The site on this chorismate mutase from Selenomonadaceae posed a mixed chemical problem. A small hydrophobic patch lay on a helix among lysines and glutamates, next to a strand with backbone groups available for hydrogen bonding. Covering such a surface means displacing water from nonpolar atoms without leaving charged or polar groups stranded.

Target sequence: MQGIRGAITVENDTKEEIIVAVQKMLKSILSENDITSEDIGAAIFSATDDIKSAFPAFAARQLPGWNLVPLFDAQQLDIENSIRKCIRVLLLVNTDKTQKEIKHIYLGRAATLRPDIH

Starting nanobody: QVQLQESGGGLVQPGGSLRLSCAASGDLSSIDLVGWYRQAPGHQRELVAVKISGDFSLYTESVKGRFTISRDNARKMVYLQMNSLKPEDTAVYYCNAEKLGGGGGYVYTHEYWGQGTQVTVSS

Co-folded model of the target and the binder:
Amino acid sequence: MQGIRGAITVENDTKEEIIVAVQKMLKSILSENDITSEDIGAAIFSATDDIKSAFPAFAARQLPGWNLVPLFDAQQLDIENSIRKCIRVLLLVNTDKTQKEIKHIYLGRAATLRPDIH
Amino acid sequence: QVQLQESGGGLVQPGGSLRLSCAASGDLSSIDLVGWYRQAPGHQRELVAVKISGDFSLYTESVKGRFTISRDNARKMVYLQMNSLKPEDTAVYYCNAEKLGGGGGYVYTHEYWGQGTQVTVSS
């Protein structure tokens, strides 16, 4: 079992933008790590307190094949100077990949979370 | 480096169709995500459509069934086919491309934007 992290931001707190952002993040994680939804034991989302228009888990439920994936939404810690309108996920997955082979996905303004990688 | 240039906008009657084109300078095959956004006067820019690698496409609810995003890597083109156009579709449409990069087990995105093309739907 491995953990896979993702993060993404939205420009506007709207239901439609949140759904597309979460689905974009999840599909990118699955593609970059060569996994399917059947490999996912759980998905744990967090969102900053300026995300109010939809649950990230609701967005994930809309994806084909995600109806049996356990989903959980949490409040992200309100830390000074943290990225606004940000949605994060931790996927717990069944895979033969090592921690070094896992690819964590940072989209939108969330790419600035790892400036040392640039 | 990718530069994007939109074309195909114009004036159209309600119920009509337009095909927006987005020409990429540079290697579009290295681009992982393509999309279209729009901005009407007095409104914030909103997502219209995104195409994630393979056959997966996402649309905002108001355009589902009417708009189709597509991509032709050989011609370095991204398209938005807009059918059954309505006055509320009037906006400047922007092409977007995202390249996934990074290292050491991290993937992040570089974003590229076009200058926009005006679509006006009125009788």

All structures and outcomes here were computed, and none rests on a binding measurement. Residues are numbered sequentially along each chain, not by an antibody scheme.

At the start, the binder's CDR2 lay against the helix carrying target Val20 and Lys24, while CDR3 paired with the backbone of target His104 and Tyr106. Each step modified the incumbent, the best design up to that point.

## Step 1: Leu58 and Tyr108

With asparagine in place of Leu58 and leucine in place of Tyr108, the predicted interaction suffered. Leu58 in CDR2 had rested on target Val20 and Gln23, and Tyr108 in CDR3 on target Ala111, Ile117 and His118. The variant could not be placed reliably, so its contacts were unknown. A polar amide may have suited the hydrophobic patch poorly, but either substitution could have been responsible.

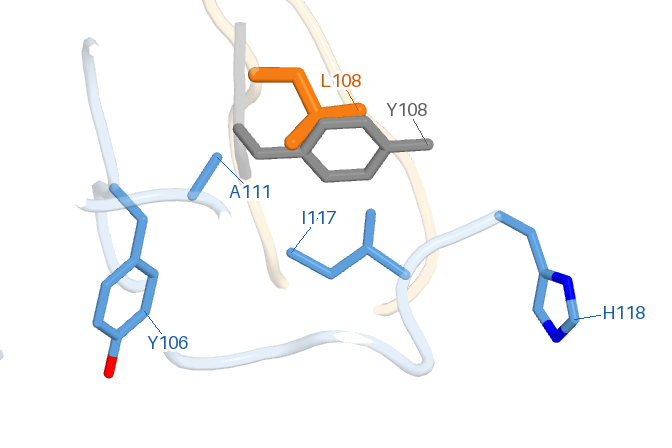
Leucine in place of Tyr108 near target Ala111, Ile117 and His118, with the old side chain gray, the new one orange and target residues blue. Here and below, any dashes link polar atoms that lie close in one sampled model; the text follows the consensus of the predictions, so the two can differ.

## Step 2: Glu98 and Tyr108

Aspartate in place of Glu98 and valine in place of Tyr108 made, by the model's reckoning, a weaker binder than the incumbent. Glu98 in CDR3 had formed a salt bridge with target Lys24. Aspartate has less reach and valine covers less surface than tyrosine, but no dependable pose emerged to show whether either mattered.

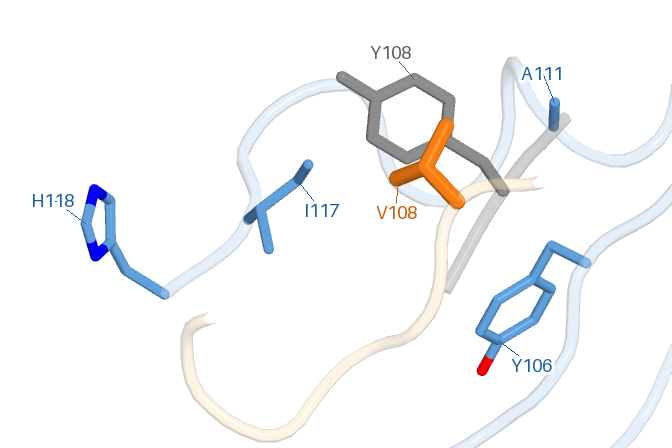
Valine in place of Tyr108, with target Tyr106, Ala111, Ile117 and His118.

## Step 3: Leu58 and Tyr106

With tyrosine in place of Leu58 and glutamine in place of the binder's Tyr106, predicted recognition of the target was poorer. The ring at 106 had lain against target His104, Tyr106, Arg114 and Ile117. Removing it, or crowding the helix at 58, could have been costly, although the new arrangement was too uncertain to tell.

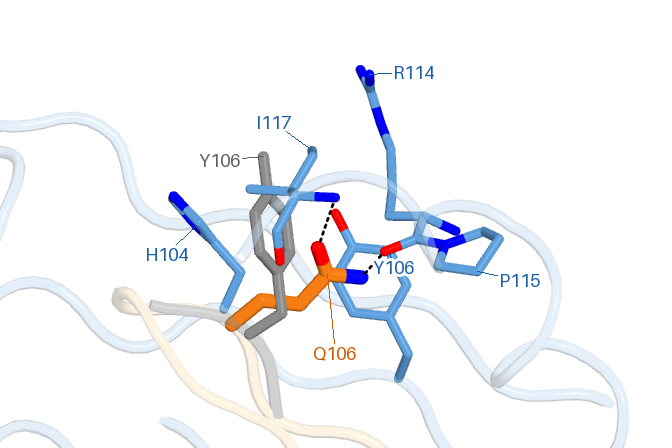
Glutamine in place of binder Tyr106, with target His104, Tyr106, Arg114 and Ile117.

## Step 4: Gly105

Serine in place of Gly105 left the modelled interaction essentially unaffected. This CDR3 residue kept its backbone hydrogen bond to target His104 and added a hydrogen bond to the backbone of target Lys100. Elsewhere, binder Tyr106 reached target Pro115, while binder Glu61 lost a hydrogen bond to target Glu16 and binder Tyr108 left target Ala111. Gains and losses may have cancelled, and serine was not kept.

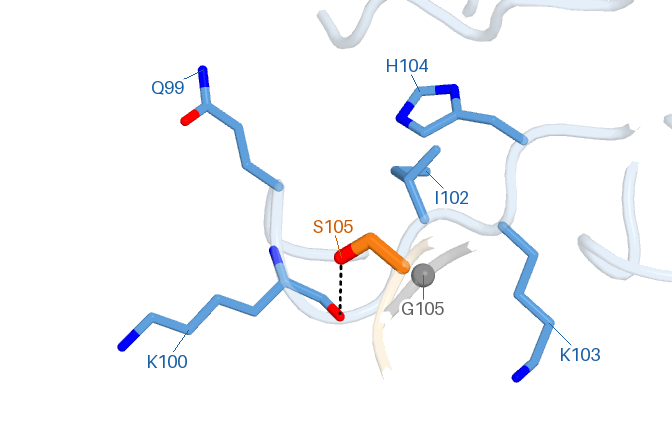
Serine in place of Gly105, with target Lys100, Lys103 and His104.

## Step 5: Ile52

Aspartate in place of Ile52 was computed to bind more weakly than the incumbent. This CDR2 isoleucine had leaned on target Lys24 and Lys27. An acid might seem a natural partner, but lysines also offer long hydrocarbon stems, and nonpolar contact was perhaps more useful here. The variant had no trustworthy pose against which to check that idea.

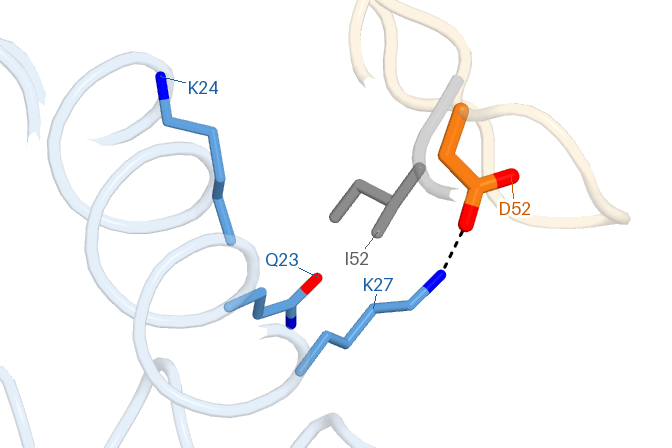
Aspartate in place of Ile52, with target Gln23, Lys24 and Lys27.

## Step 6: Gly103

With phenylalanine in place of Gly103, predicted recognition was about intact. The CDR3 glycine had made no consistent target contact, and the variant's placement was doubtful, so this was only weak evidence that a ring was tolerated. The starting design remained the incumbent.

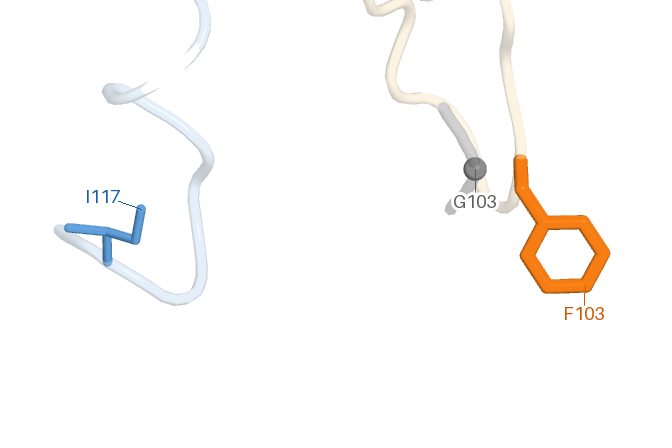
Phenylalanine in place of Gly103, with target Ile117.

## Step 7: Leu33

With phenylalanine in place of Leu33, the predicted interaction benefited greatly. The CDR1 leucine had only grazed target Lys24 and Ser28, whereas the ring settled against Lys24.

The surrounding interface shifted too. Binder Val50 met target Val20, framework Leu47 moved from Val20 to target Glu16 and Glu17, and binder Ile52 left Lys24. Binder Asp32 also no longer sat close to the like charge of target Glu32. Better coverage of the lysine stem and less repulsion plausibly both contributed. This variant became the incumbent.

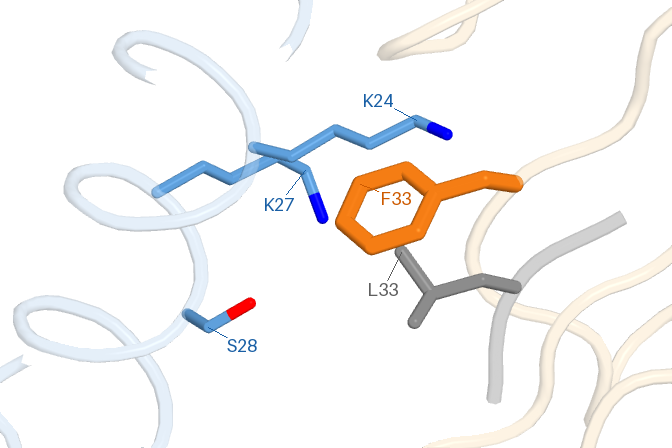
Phenylalanine in place of Leu33, with target Lys24, Lys27 and Ser28.

## Step 8: Gly105

Arginine in place of Gly105 gave, in the model's estimation, a stronger binder than the incumbent. The backbone bond to target His104 persisted, and the new side chain lay along target Lys100. Both are positively charged, so the gain may have come from contact between their stems, with the flexible tips kept apart. Arg105 was carried forward alongside Phe33.

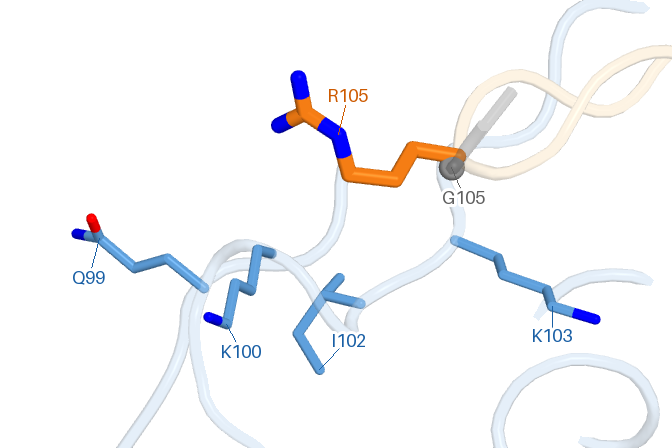
Arginine in place of Gly105, with target Gln99, Lys100, Ile102 and Lys103.

## Step 9: Tyr108

With threonine in place of Tyr108, computed recognition held about steady. The tyrosine, by now resting on target Arg114, gave way to a residue that hydrogen-bonded to the backbone of target Tyr106. Binder Phe56 also picked up target Pro64. The new contacts apparently made up for the ring without surpassing it, and the incumbent stayed.

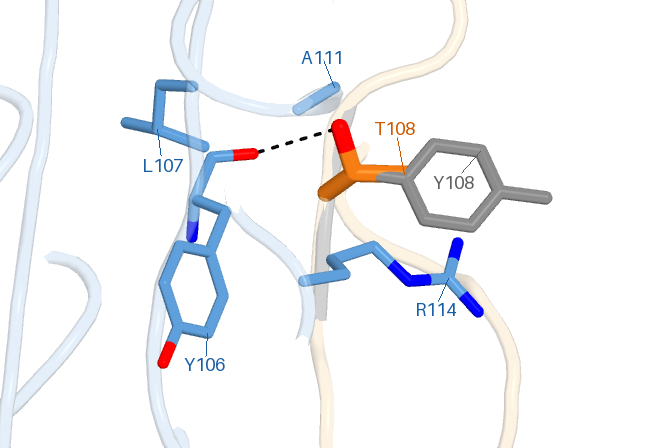
Threonine in place of Tyr108, with target Tyr106, Leu107, Ala111 and Arg114.

## Step 10: Arg105

With tryptophan in place of Arg105, the modelled interaction suffered. Tryptophan still touched target Lys100 and kept the backbone bond to target His104. It even added a hydrogen bond to the Lys100 backbone, while binder Glu61 regained its bond to target Glu16. These contacts did not explain the decline, and arginine was retained.

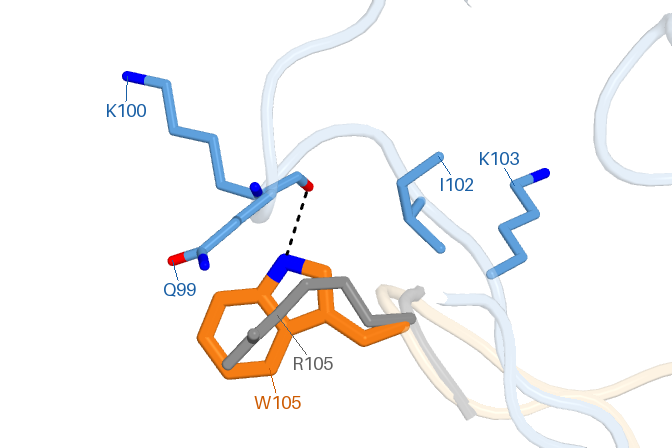
Tryptophan in place of Arg105, with target Gln99, Lys100, Ile102 and Lys103.

## Step 11: Tyr106

Glutamate in place of the binder's Tyr106 produced a weaker predicted binder than the incumbent. The ring had contacted target His104, Arg114, Pro115 and Asp116, but glutamate merely brushed His104 and Pro115 and formed no salt bridge with Arg114. Renewed contact between binder Tyr108 and target Ala111 did not compensate. This surface seemed to favor a broad ring over a negative charge.

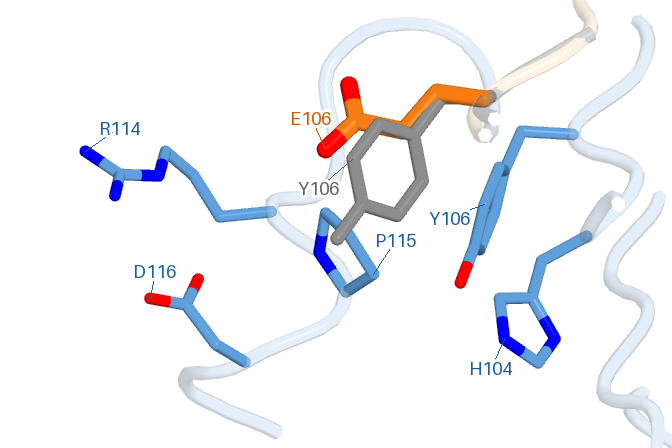
Glutamate in place of binder Tyr106, with target His104, Arg114, Pro115 and Asp116.

## Step 12: Glu98 and Gly104

With glutamine in place of Glu98 and tyrosine in place of Gly104, predicted recognition was far poorer. The salt bridge to target Lys24 became a hydrogen bond from a neutral amide. Further along CDR3, the glycine had skimmed target Lys103, and tyrosine made only glancing contact with that residue and target Lys100. Losing the charge pair was a likely cause, but removing a flexible glycine could also have strained the loop.

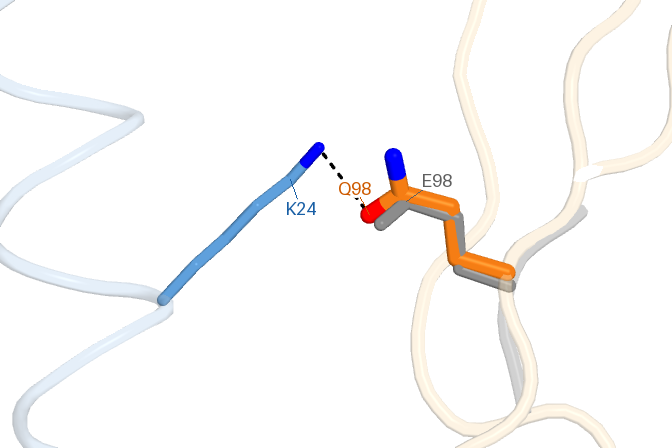
Glutamine in place of Glu98, with target Lys24.

## Step 13: Phe56 and Leu58

With isoleucine in place of Phe56 and valine in place of Leu58, the computed interaction benefited greatly. Position 56 switched from target Gln23 to Pro64, while position 58 kept target Ile19 and Val20 and added Glu16. Binder Ile52 gained contact with target Val20 and Gln23, although binder Leu47 lost Glu16.

The smaller, beta-branched side chains may have let CDR2 sit more snugly on the helix. Neither was tested alone, so the credit belonged to the pair, and both entered the incumbent.

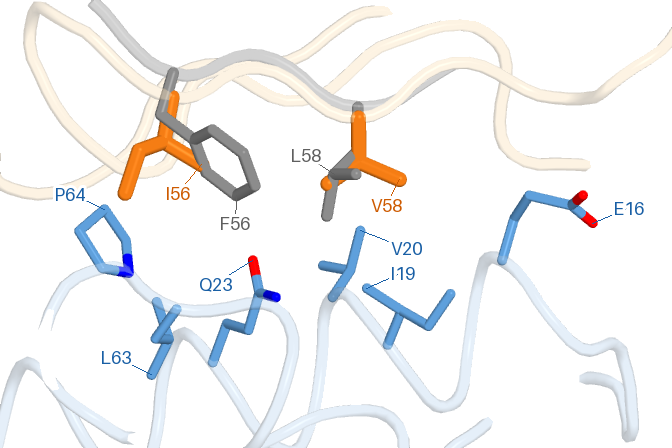
Isoleucine in place of Phe56 and valine in place of Leu58, with target Glu16, Ile19, Val20, Gln23 and Pro64.

## Step 14: Tyr108 and Thr109

Threonine in place of Tyr108 and methionine in place of Thr109 gave, by the model's reckoning, about as good a binder as the incumbent. Position 108 again traded contact with target Arg114 for a hydrogen bond to the target's Tyr106 backbone. Methionine rested on target Leu107, as threonine had. Binder Phe33 and Ile52 both gained contact with target Lys27, to no evident advantage, and neither substitution was kept.

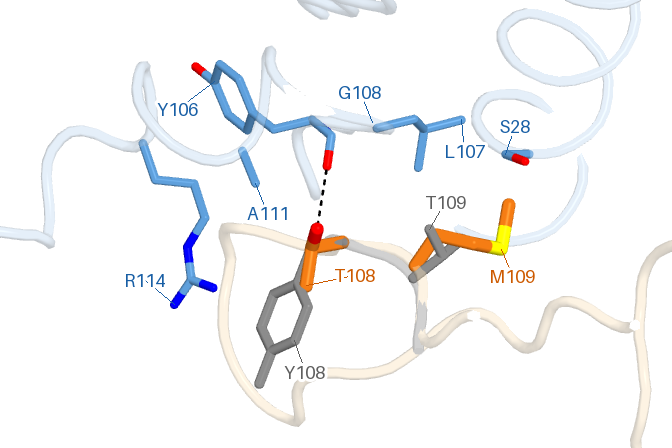
Threonine in place of Tyr108 and methionine in place of Thr109, with target Tyr106, Leu107 and Arg114.

## Step 15: Arg105 and Val107

With tyrosine in place of both Arg105 and Val107, modelled recognition was far poorer. Position 105 still met target Lys100, position 107 still met target Glu32, Lys103 and Ile105, and the backbone pairing survived. Only binder Val58's contact with target Glu16 was lost, which hardly explained so large a drop. The rings may have fitted awkwardly along the paired strand, but their effects could not be separated.

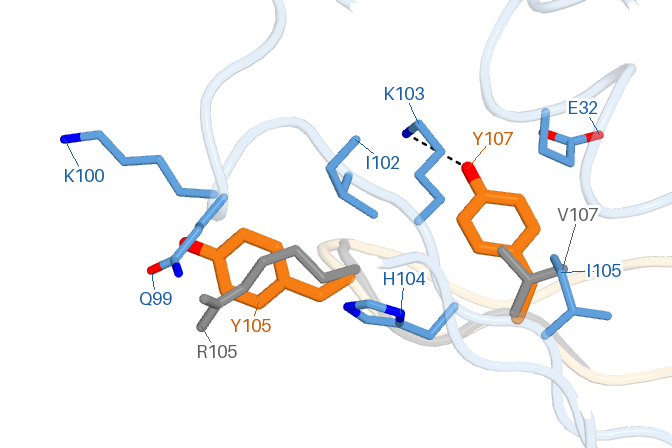
Tyrosine in place of Arg105 and Val107, with target Glu32, Lys100, Lys103, His104 and Ile105.

## What the predictions favored

The best design came from step 13 and carried Phe33, Ile56, Val58 and Arg105. It was predicted to bind far better than the starting nanobody, with a confidently modelled interface.

Final sequence: QVQLQESGGGLVQPGGSLRLSCAASGDLSSIDFVGWYRQAPGHQRELVAVKISGDISVYTESVKGRFTISRDNARKMVYLQMNSLKPEDTAVYYCNAEKLGGGGRYVYTHEYWGQGTQVTVSS

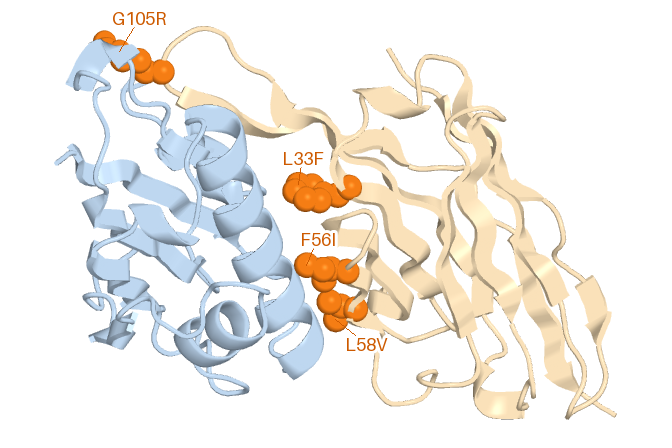
The final complex, with the target pale blue, the binder pale orange and side chains that differ from the start as orange spheres.

On the helix, the predictions favored compact hydrophobic side chains: binder Leu47, Val50, Ile52 and Val58 around target Val20, with binder Ile56 on nearby target Pro64. Target Lys24 was best served by an aromatic ring at binder position 33 together with glutamate at 98.

Along the strand, they favored keeping the CDR3 backbone paired with target His104 and Tyr106, with the binder presenting a long, flexible arginine at 105, tyrosine at 106 and a small valine at 107. Threonine was tolerated at 108, alone or with methionine at 109.

The predictions argued against aspartate at binder position 52, glutamate at 106 and tryptophan at 105. From paired substitutions only, they also cautioned against shortening or neutralizing Glu98, putting asparagine or tyrosine at 58, and placing tyrosines at both 105 and 107. Despite the site's many charges, the predicted gains mostly accompanied better side-chain packing, with the existing salt bridge and backbone pairing left in place.